Mutating a minibinder against a DUF192 domain-containing protein

The target was a DUF192 domain-containing protein from Betaproteobacteria.

Target sequence: MRNSSVLRGLFVAALVWASPAVPACAQELKTVELGIAGHRLVAEVAATQATRTTGLMNRFSLKPDHGMLFVFPEEQPMAFWMHNTYVPLSIAFIAADGHILNIEDMAPLTESTHPSRGQALYALEMKKGWFAERGISAGAQIEGIDKAPKARE

Starting binder sequence: MSLFEGLYKYFKKKGKLKLFNEIMEYNREEFLELFLEKYKKYIGGNMEEVYEEMIEYAEKKLKELQ

Folding the sequences together gives this model.
Amino acid sequence: MRNSSVLRGLFVAALVWASPAVPACAQELKTVELGIAGHRLVAEVAATQATRTTGLMNRFSLKPDHGMLFVFPEEQPMAFWMHNTYVPLSIAFIAADGHILNIEDMAPLTESTHPSRGQALYALEMKKGWFAERGISAGAQIEGIDKAPKARE
Amino acid sequence: MSLFEGLYKYFKKKGKLKLFNEIMEYNREEFLELFLEKYKKYIGGNMEEVYEEMIEYAEKKLKELQ
């Protein structure tokens, strides 16, 4: 019966791993606090090609005033889509100087493209309507964006 | 999620960034739609073929628009 005790010890260890039910694939990204027109938000930073490609895929909710900041290695034309993305989102494309170029609303699980209006260095995804509800539109300046982690390849 | 980064990087590698910027300015919607069509069909294949076809499309399309 000593072998049964060892197997019970392994089951207790399995219960311990069940306690961190946080998905192992949901690696925590660095975050940055941003300000726009007096409104504060916290963004996870996608600063690698792998994390920018994943985005908010397979997320089913966002905390209030939480989003994702995509940081690219250089200014470029961008396009985003909602493949495997369940949370309704708005995206702001942001120039290198930190001003918003354009904002697009993106319906869940759609494959239409959402392009930047010109050369962007960043993209910020928030819950759909977050910008409009706060009167934020193209031309608005993002405060704190210079403190975000830089792109790493 | 970012769709275009691989395509952008390929144009850059081939010295075609002016071409990319021009097609995105003058024929963006059709260019993006074509890329999505090819991307969806190219499951498990070599993406370089898709990227080369997009370069060829962009060159032909901009010549037509001149």

All structures, and the effect of every mutation, were computed predictions rather than measurements.

1. The first mutant combined E5N and N21S. In the starting binder, E5 in helix 1 formed a salt bridge with target R52 and lay against Q49 and F72, while N21 in helix 2 hydrogen-bonded to target Q119. Predicted binding went down, and the starting design remained the baseline. The mutant could not be placed reliably on the target. Losing the salt bridge was a plausible cause, although the shorter serine may also have mattered.

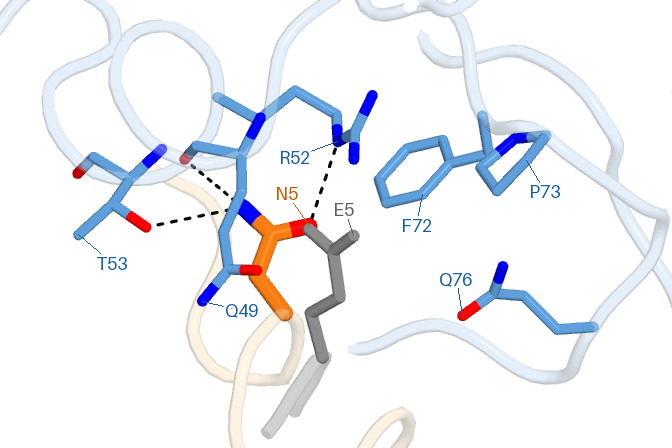
E5N, with the old side chain in gray, the new one in orange, and target residues including Q49, R52 and F72 in blue. Only one of the repeated predictions is pictured each time, with dashes for its possible hydrogen bonds; a bond that most other predictions lack is treated as absent in the text.

2. E37K reversed a charge in helix 3, where the glutamate had no lasting contact with the target. The mutation left modelled binding about as it was and was not kept. The lysine found no partner either, which probably explained the tolerance, although binder K9 stopped resting against target Q49.

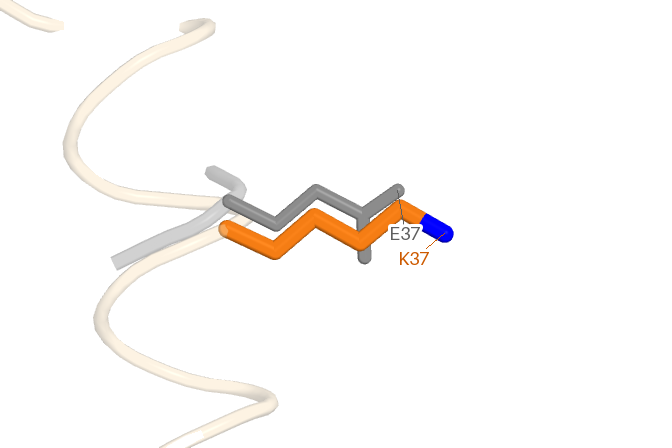
E37K, with no target residue near enough to draw.

3. L3K and K9M came together. In the binder's N-terminal loop, L3 touched target W81 and shared a backbone hydrogen bond with A79. Binder K9 hydrogen-bonded to target Q49 and formed a salt bridge with E153. In a word, the prediction was worse. No dependable complex emerged, and either a charge beside the tryptophan or the loss of the lysine's polar contacts could have been responsible.

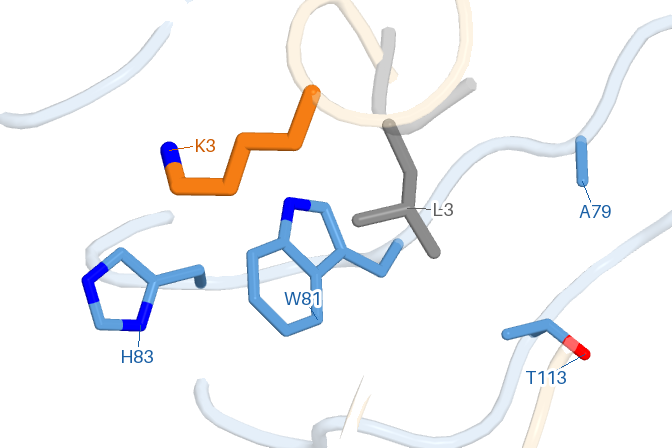
L3K beside target A79, W81, H83 and T113.

4. L32Y replaced a helix 3 leucine that rested on target A79, T113 and P115. Relative to the baseline, the mutant was predicted to bind about equally well, and it was set aside. The tyrosine retained only the A79 contact, and binder K9 no longer lay against target Q49. Binder F4 now reached target T113, perhaps compensating.

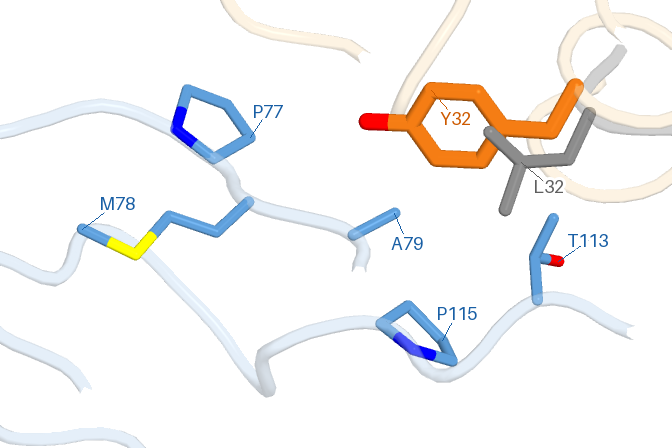
L32Y near target A79, T113 and P115.

5. Y8H changed a helix 1 tyrosine that hydrogen-bonded to target E74 and lay along E74, Q76 and P77. Expected binding fell. The bound arrangement was uncertain, but the smaller, more polar histidine probably could not both cover this target loop and reach the glutamate.

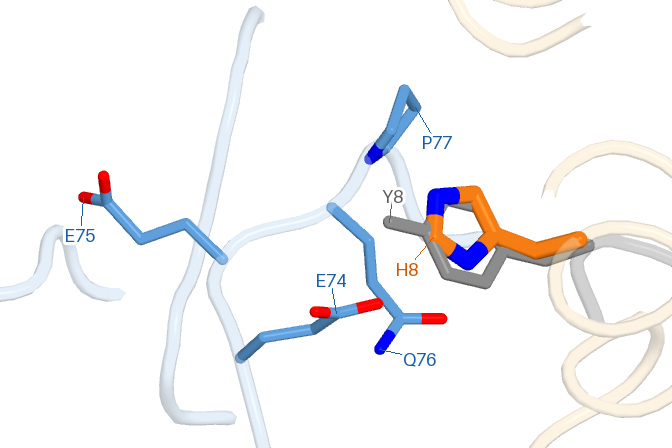
Y8H beside target E74, E75, Q76 and P77.

6. R28K and Y39F made two conservative changes in helix 3, where R28 touched target P115 and Y39 touched target W81. Together they weakened predicted binding. With no trustworthy model of the complex, the loss could not be assigned to either the missing guanidinium group or the missing hydroxyl.

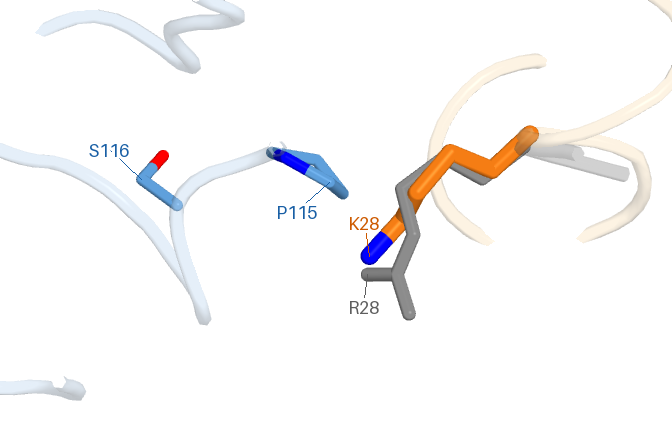
R28K near target P115 and S116.

7. M1Y altered the binder's first residue, which nestled among target T53, M57, W81 and H83 and shared a backbone hydrogen bond with W81. The computed effect was best summed up as neutral, and methionine stayed. Tyrosine preserved those contacts, touched target T54 and added a hydrogen bond to W81. The site seemed to accept either bulky side chain, with no evident benefit from the extra contacts.

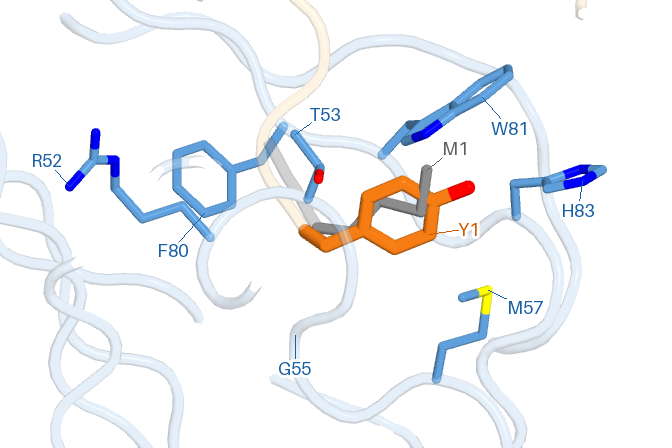
M1Y among target T53, M57, W81 and H83.

8. L7A and L17V shortened leucines in helices 1 and 2, neither of which consistently touched the target. Compared with the baseline, this was a better predicted binder, and both mutations were carried forward. The new residues also stayed clear of the target, but binder N21 now leaned on target P77. The helices may have settled differently, though the contacts did not establish why, or which mutation helped.

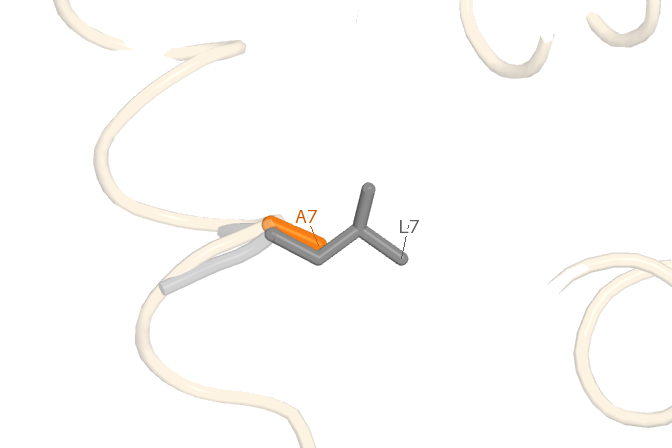
L7A, with no target residue within drawing range.

9. E5K and Y8F changed two helix 1 residues: the glutamate paired with target R52 and the tyrosine hydrogen-bonded to target E74. Predicted binding dropped sharply, and no convincing complex was found. Lysine would be expected to repel the arginine, while phenylalanine lacks the hydroxyl needed for the hydrogen bond. Either or both could have contributed.

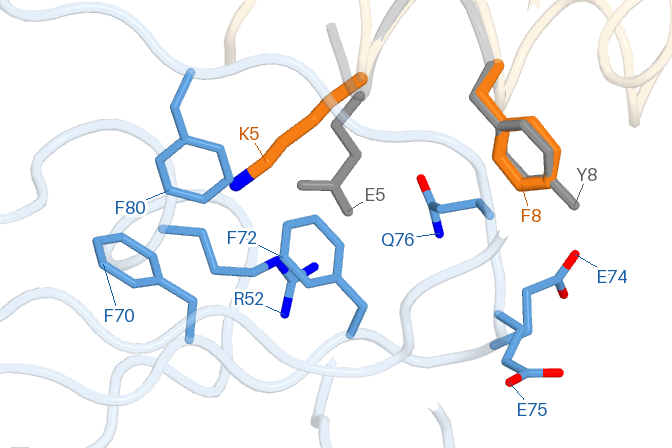
E5K and Y8F laid onto the earlier design's pose, near target R52, F72, E74 and Q76.

10. L19E put a charge in helix 2, replacing a leucine with no stable target contact. It weakened modelled binding. The glutamate made no contact either, but binder M1 lost a hydrogen bond to target E125, and binder S2 and L32 lost packing against target R52 and P115, respectively. Binder S2 and L3 picked up other contacts. The charge may have disturbed the binder's own packing and shifted the interface indirectly.

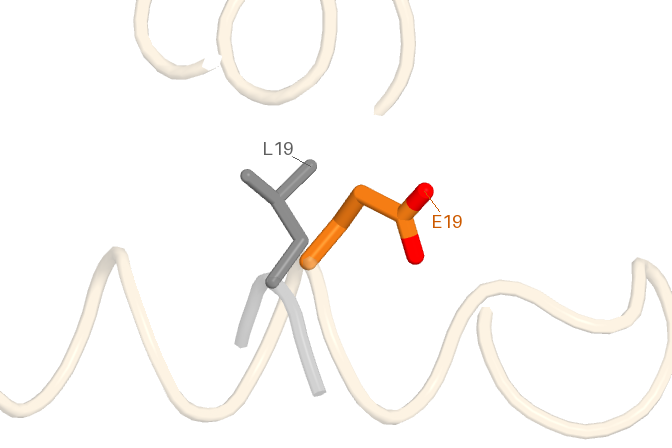
L19E, with no target residue close enough to appear.

11. S2A and L3F changed the binder's N-terminal loop. S2 touched target R52 and F80, L3 touched target W81, and their backbones hydrogen-bonded to target R52 and A79, respectively. The predicted verdict was neutral, and neither was kept. Both hydrogen bonds survived, as backbone bonds often do when side chains change. Phenylalanine added packing on target A79, F80 and T113, possibly offset by binder F4 losing target A79.

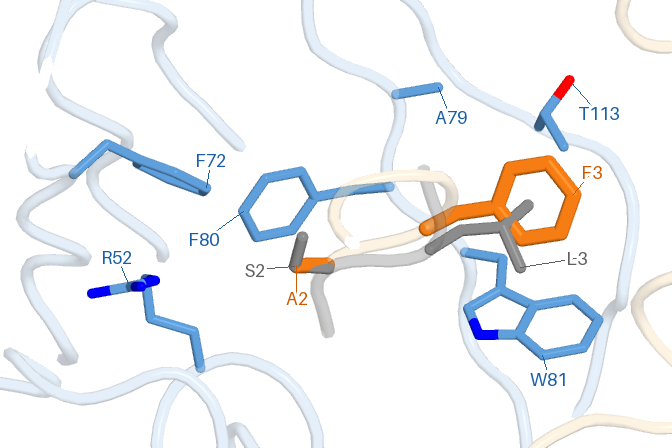
S2A and L3F near target R52, A79, F80 and W81.

12. Y8H was paired with N21R. Binder Y8 lay along the target loop around E74, while binder N21 touched target P77 and hydrogen-bonded to Q119. Against the baseline, the mutant was a far poorer predicted binder, with no reliable placement. Y8H had already hurt on its own. The long, charged arginine may have added to the damage, although the baseline had also changed since then.

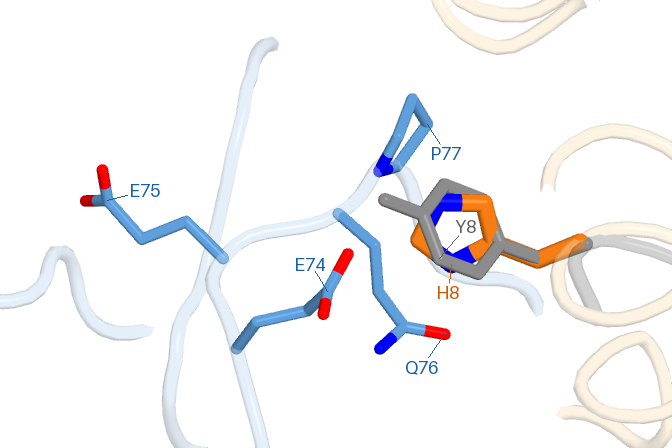
Y8H overlaid on the earlier design's pose, beside target E74, E75, Q76 and P77.

13. F4L replaced a phenylalanine at the start of helix 1 that touched target A79. Predicted binding rose greatly, and this mutant became the baseline. Leucine touched the same alanine, so the contacts alone did not explain the gain. A smaller, more flexible side chain may have fitted more comfortably against the target strand.

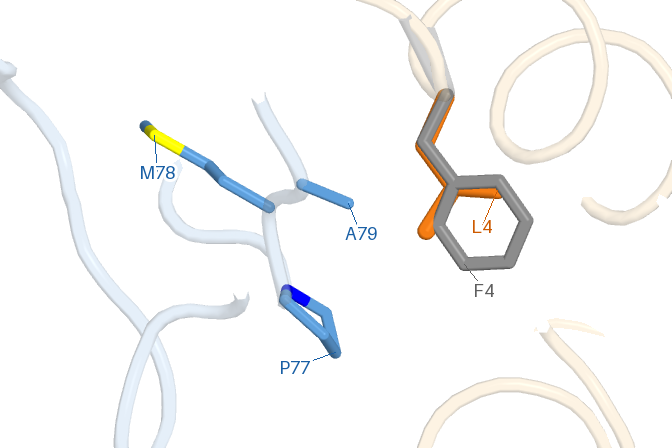
F4L beside target P77, M78 and A79.

14. E5V replaced the binder glutamate that paired with target R52 and lay against Q49 and F72. The mutation greatly weakened computed binding. Valine still touched Q49 and F72 but lost the salt bridge, and binder Y8, K9 and L32 each lost some packing. Together with the asparagine and lysine mutants, this suggested that position 5 needed its negative charge.

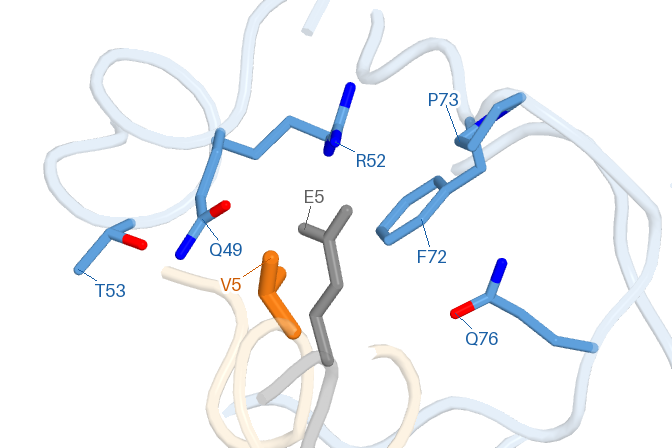
E5V near target Q49, R52 and F72.

15. L4W and M24K changed binder residues that rested on target A79 and P77, respectively. In short, the prediction was far worse, and the complex could not be modelled with confidence. Tryptophan may have crowded a site where leucine had outperformed phenylalanine, while lysine brought a helix 2 charge to a nonpolar contact. Their effects could not be separated.

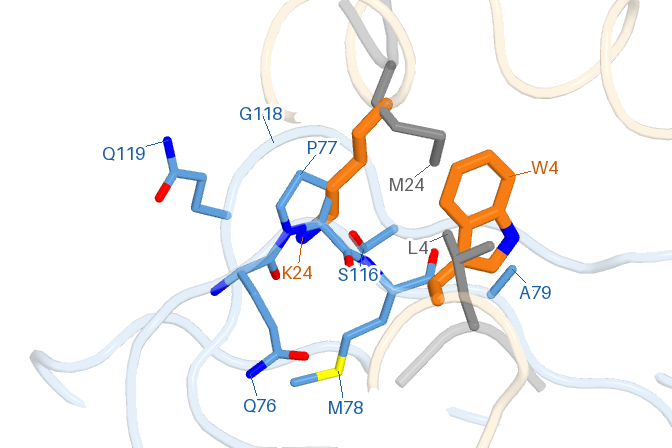
L4W and M24K laid onto the earlier design's pose, near target P77, M78, A79 and Q119.

16. L3I and Y26K changed the loop leucine beside target W81 and a helix 2 tyrosine without a persistent target contact. Relative to the baseline, the mutant was expected to bind better, and both mutations were adopted. Isoleucine kept the backbone bond to target A79 and fitted against A79, F80 and W81, while binder L4 gained target M78. K26 stayed off the interface. Closer packing along the strand was a plausible reason, but neither mutation was tested alone.

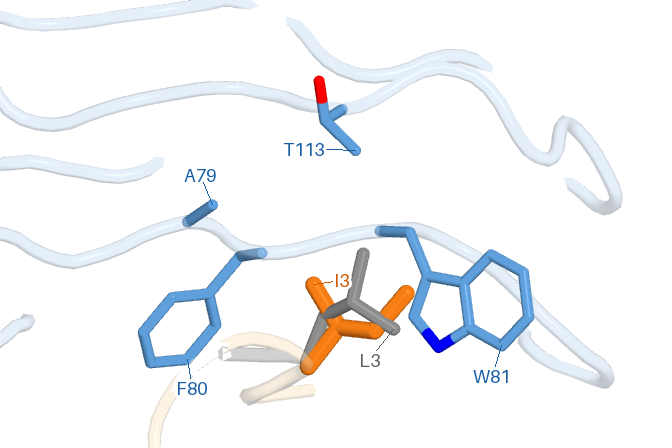
L3I beside target A79, F80, W81 and T113.

17. Y39F, now by itself, removed the hydroxyl from the helix 3 ring touching target W81. Predicted binding stayed put, and tyrosine was retained. Phenylalanine made the same contact, so the ring appeared sufficient. This cast suspicion on R28K in mutant 6, although that pair was tested on an earlier baseline.

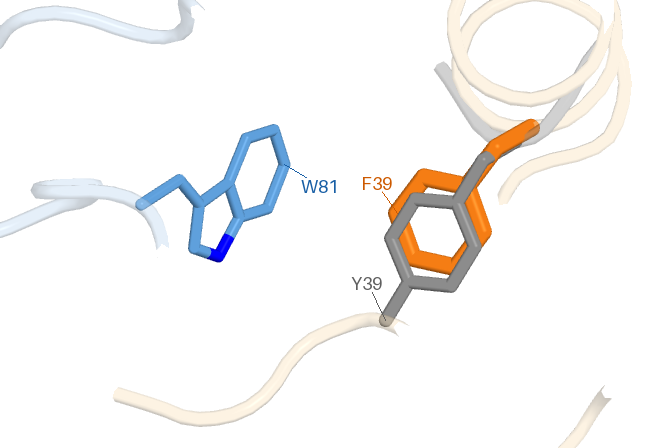
Y39F beside target W81.

18. K12R exchanged the helix 1 lysine that formed a salt bridge with target E74. It left expected binding essentially unchanged and was not adopted. Arginine kept both the packing and the salt bridge, suggesting that either positive side chain could serve.

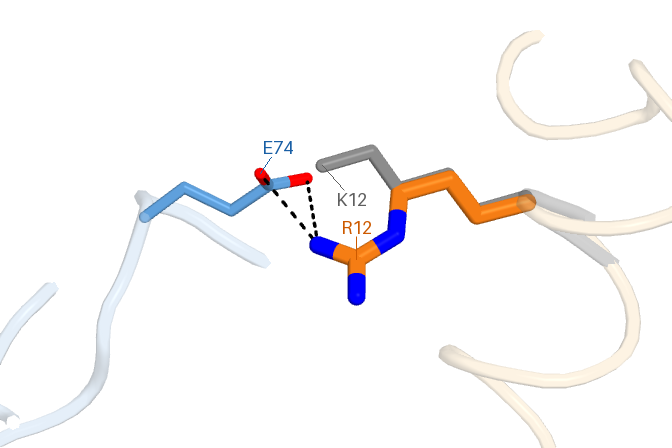
K12R beside target E74.

19. I3R and L36S replaced two hydrophobic binder residues. I3 lay against target A79, F80 and W81, and L36 in helix 3 touched target W81 and T113. The computed verdict was much worse, with no credible bound arrangement. Introducing a charge and a small polar residue probably stripped the nonpolar cover from around W81, though each mutation's share was unknown.

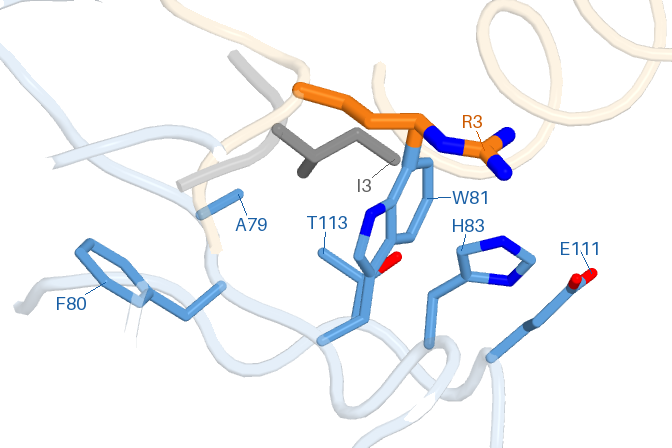
I3R near target A79, F80, W81 and T113.

The best design was mutant 16, which carried L3I, F4L, L7A, L17V and Y26K and was predicted to bind far better than the starting design.

Final binder sequence: MSILEGAYKYFKKKGKVKLFNEIMEKNREEFLELFLEKYKKYIGGNMEEVYEEMIEYAEKKLKELQ

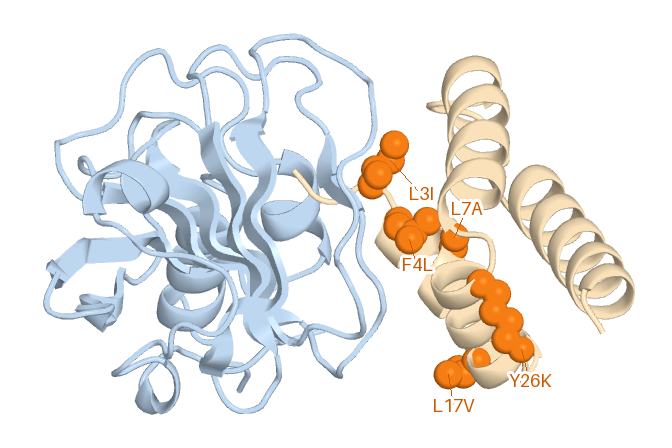
The final complex, with the target in pale blue, the binder in pale orange and the side chains that differ from the start as orange spheres.

The predictions favored a binder whose first three residues made backbone hydrogen bonds to target W81, R52 and A79, with nonpolar side chains covering the target strand from A79 to W81. Binder position 1 accepted methionine or tyrosine, and position 2 serine or, in a double mutant, alanine. Position 3 suited a hydrophobic residue, with isoleucine in the best design, and leucine at position 4 gave the clearest gain. Binder L36 and an aromatic ring at 39 completed the cover of target W81, while F20 and M24 supplied nonpolar contacts to target P77.

Among the polar contacts, the predictions favored glutamate at binder position 5 facing target R52, and tyrosine at 8 with lysine or arginine at 12 facing target E74. They argued against removing the charge at 5, placing histidine at 8 or putting glutamate at 19. On the less direct evidence of double mutants, they also discouraged positive charges at 3 or 24, tryptophan at 4 and serine at 36. Extra contacts alone did not ensure better predicted binding, and mutations away from the interface could move it in either direction.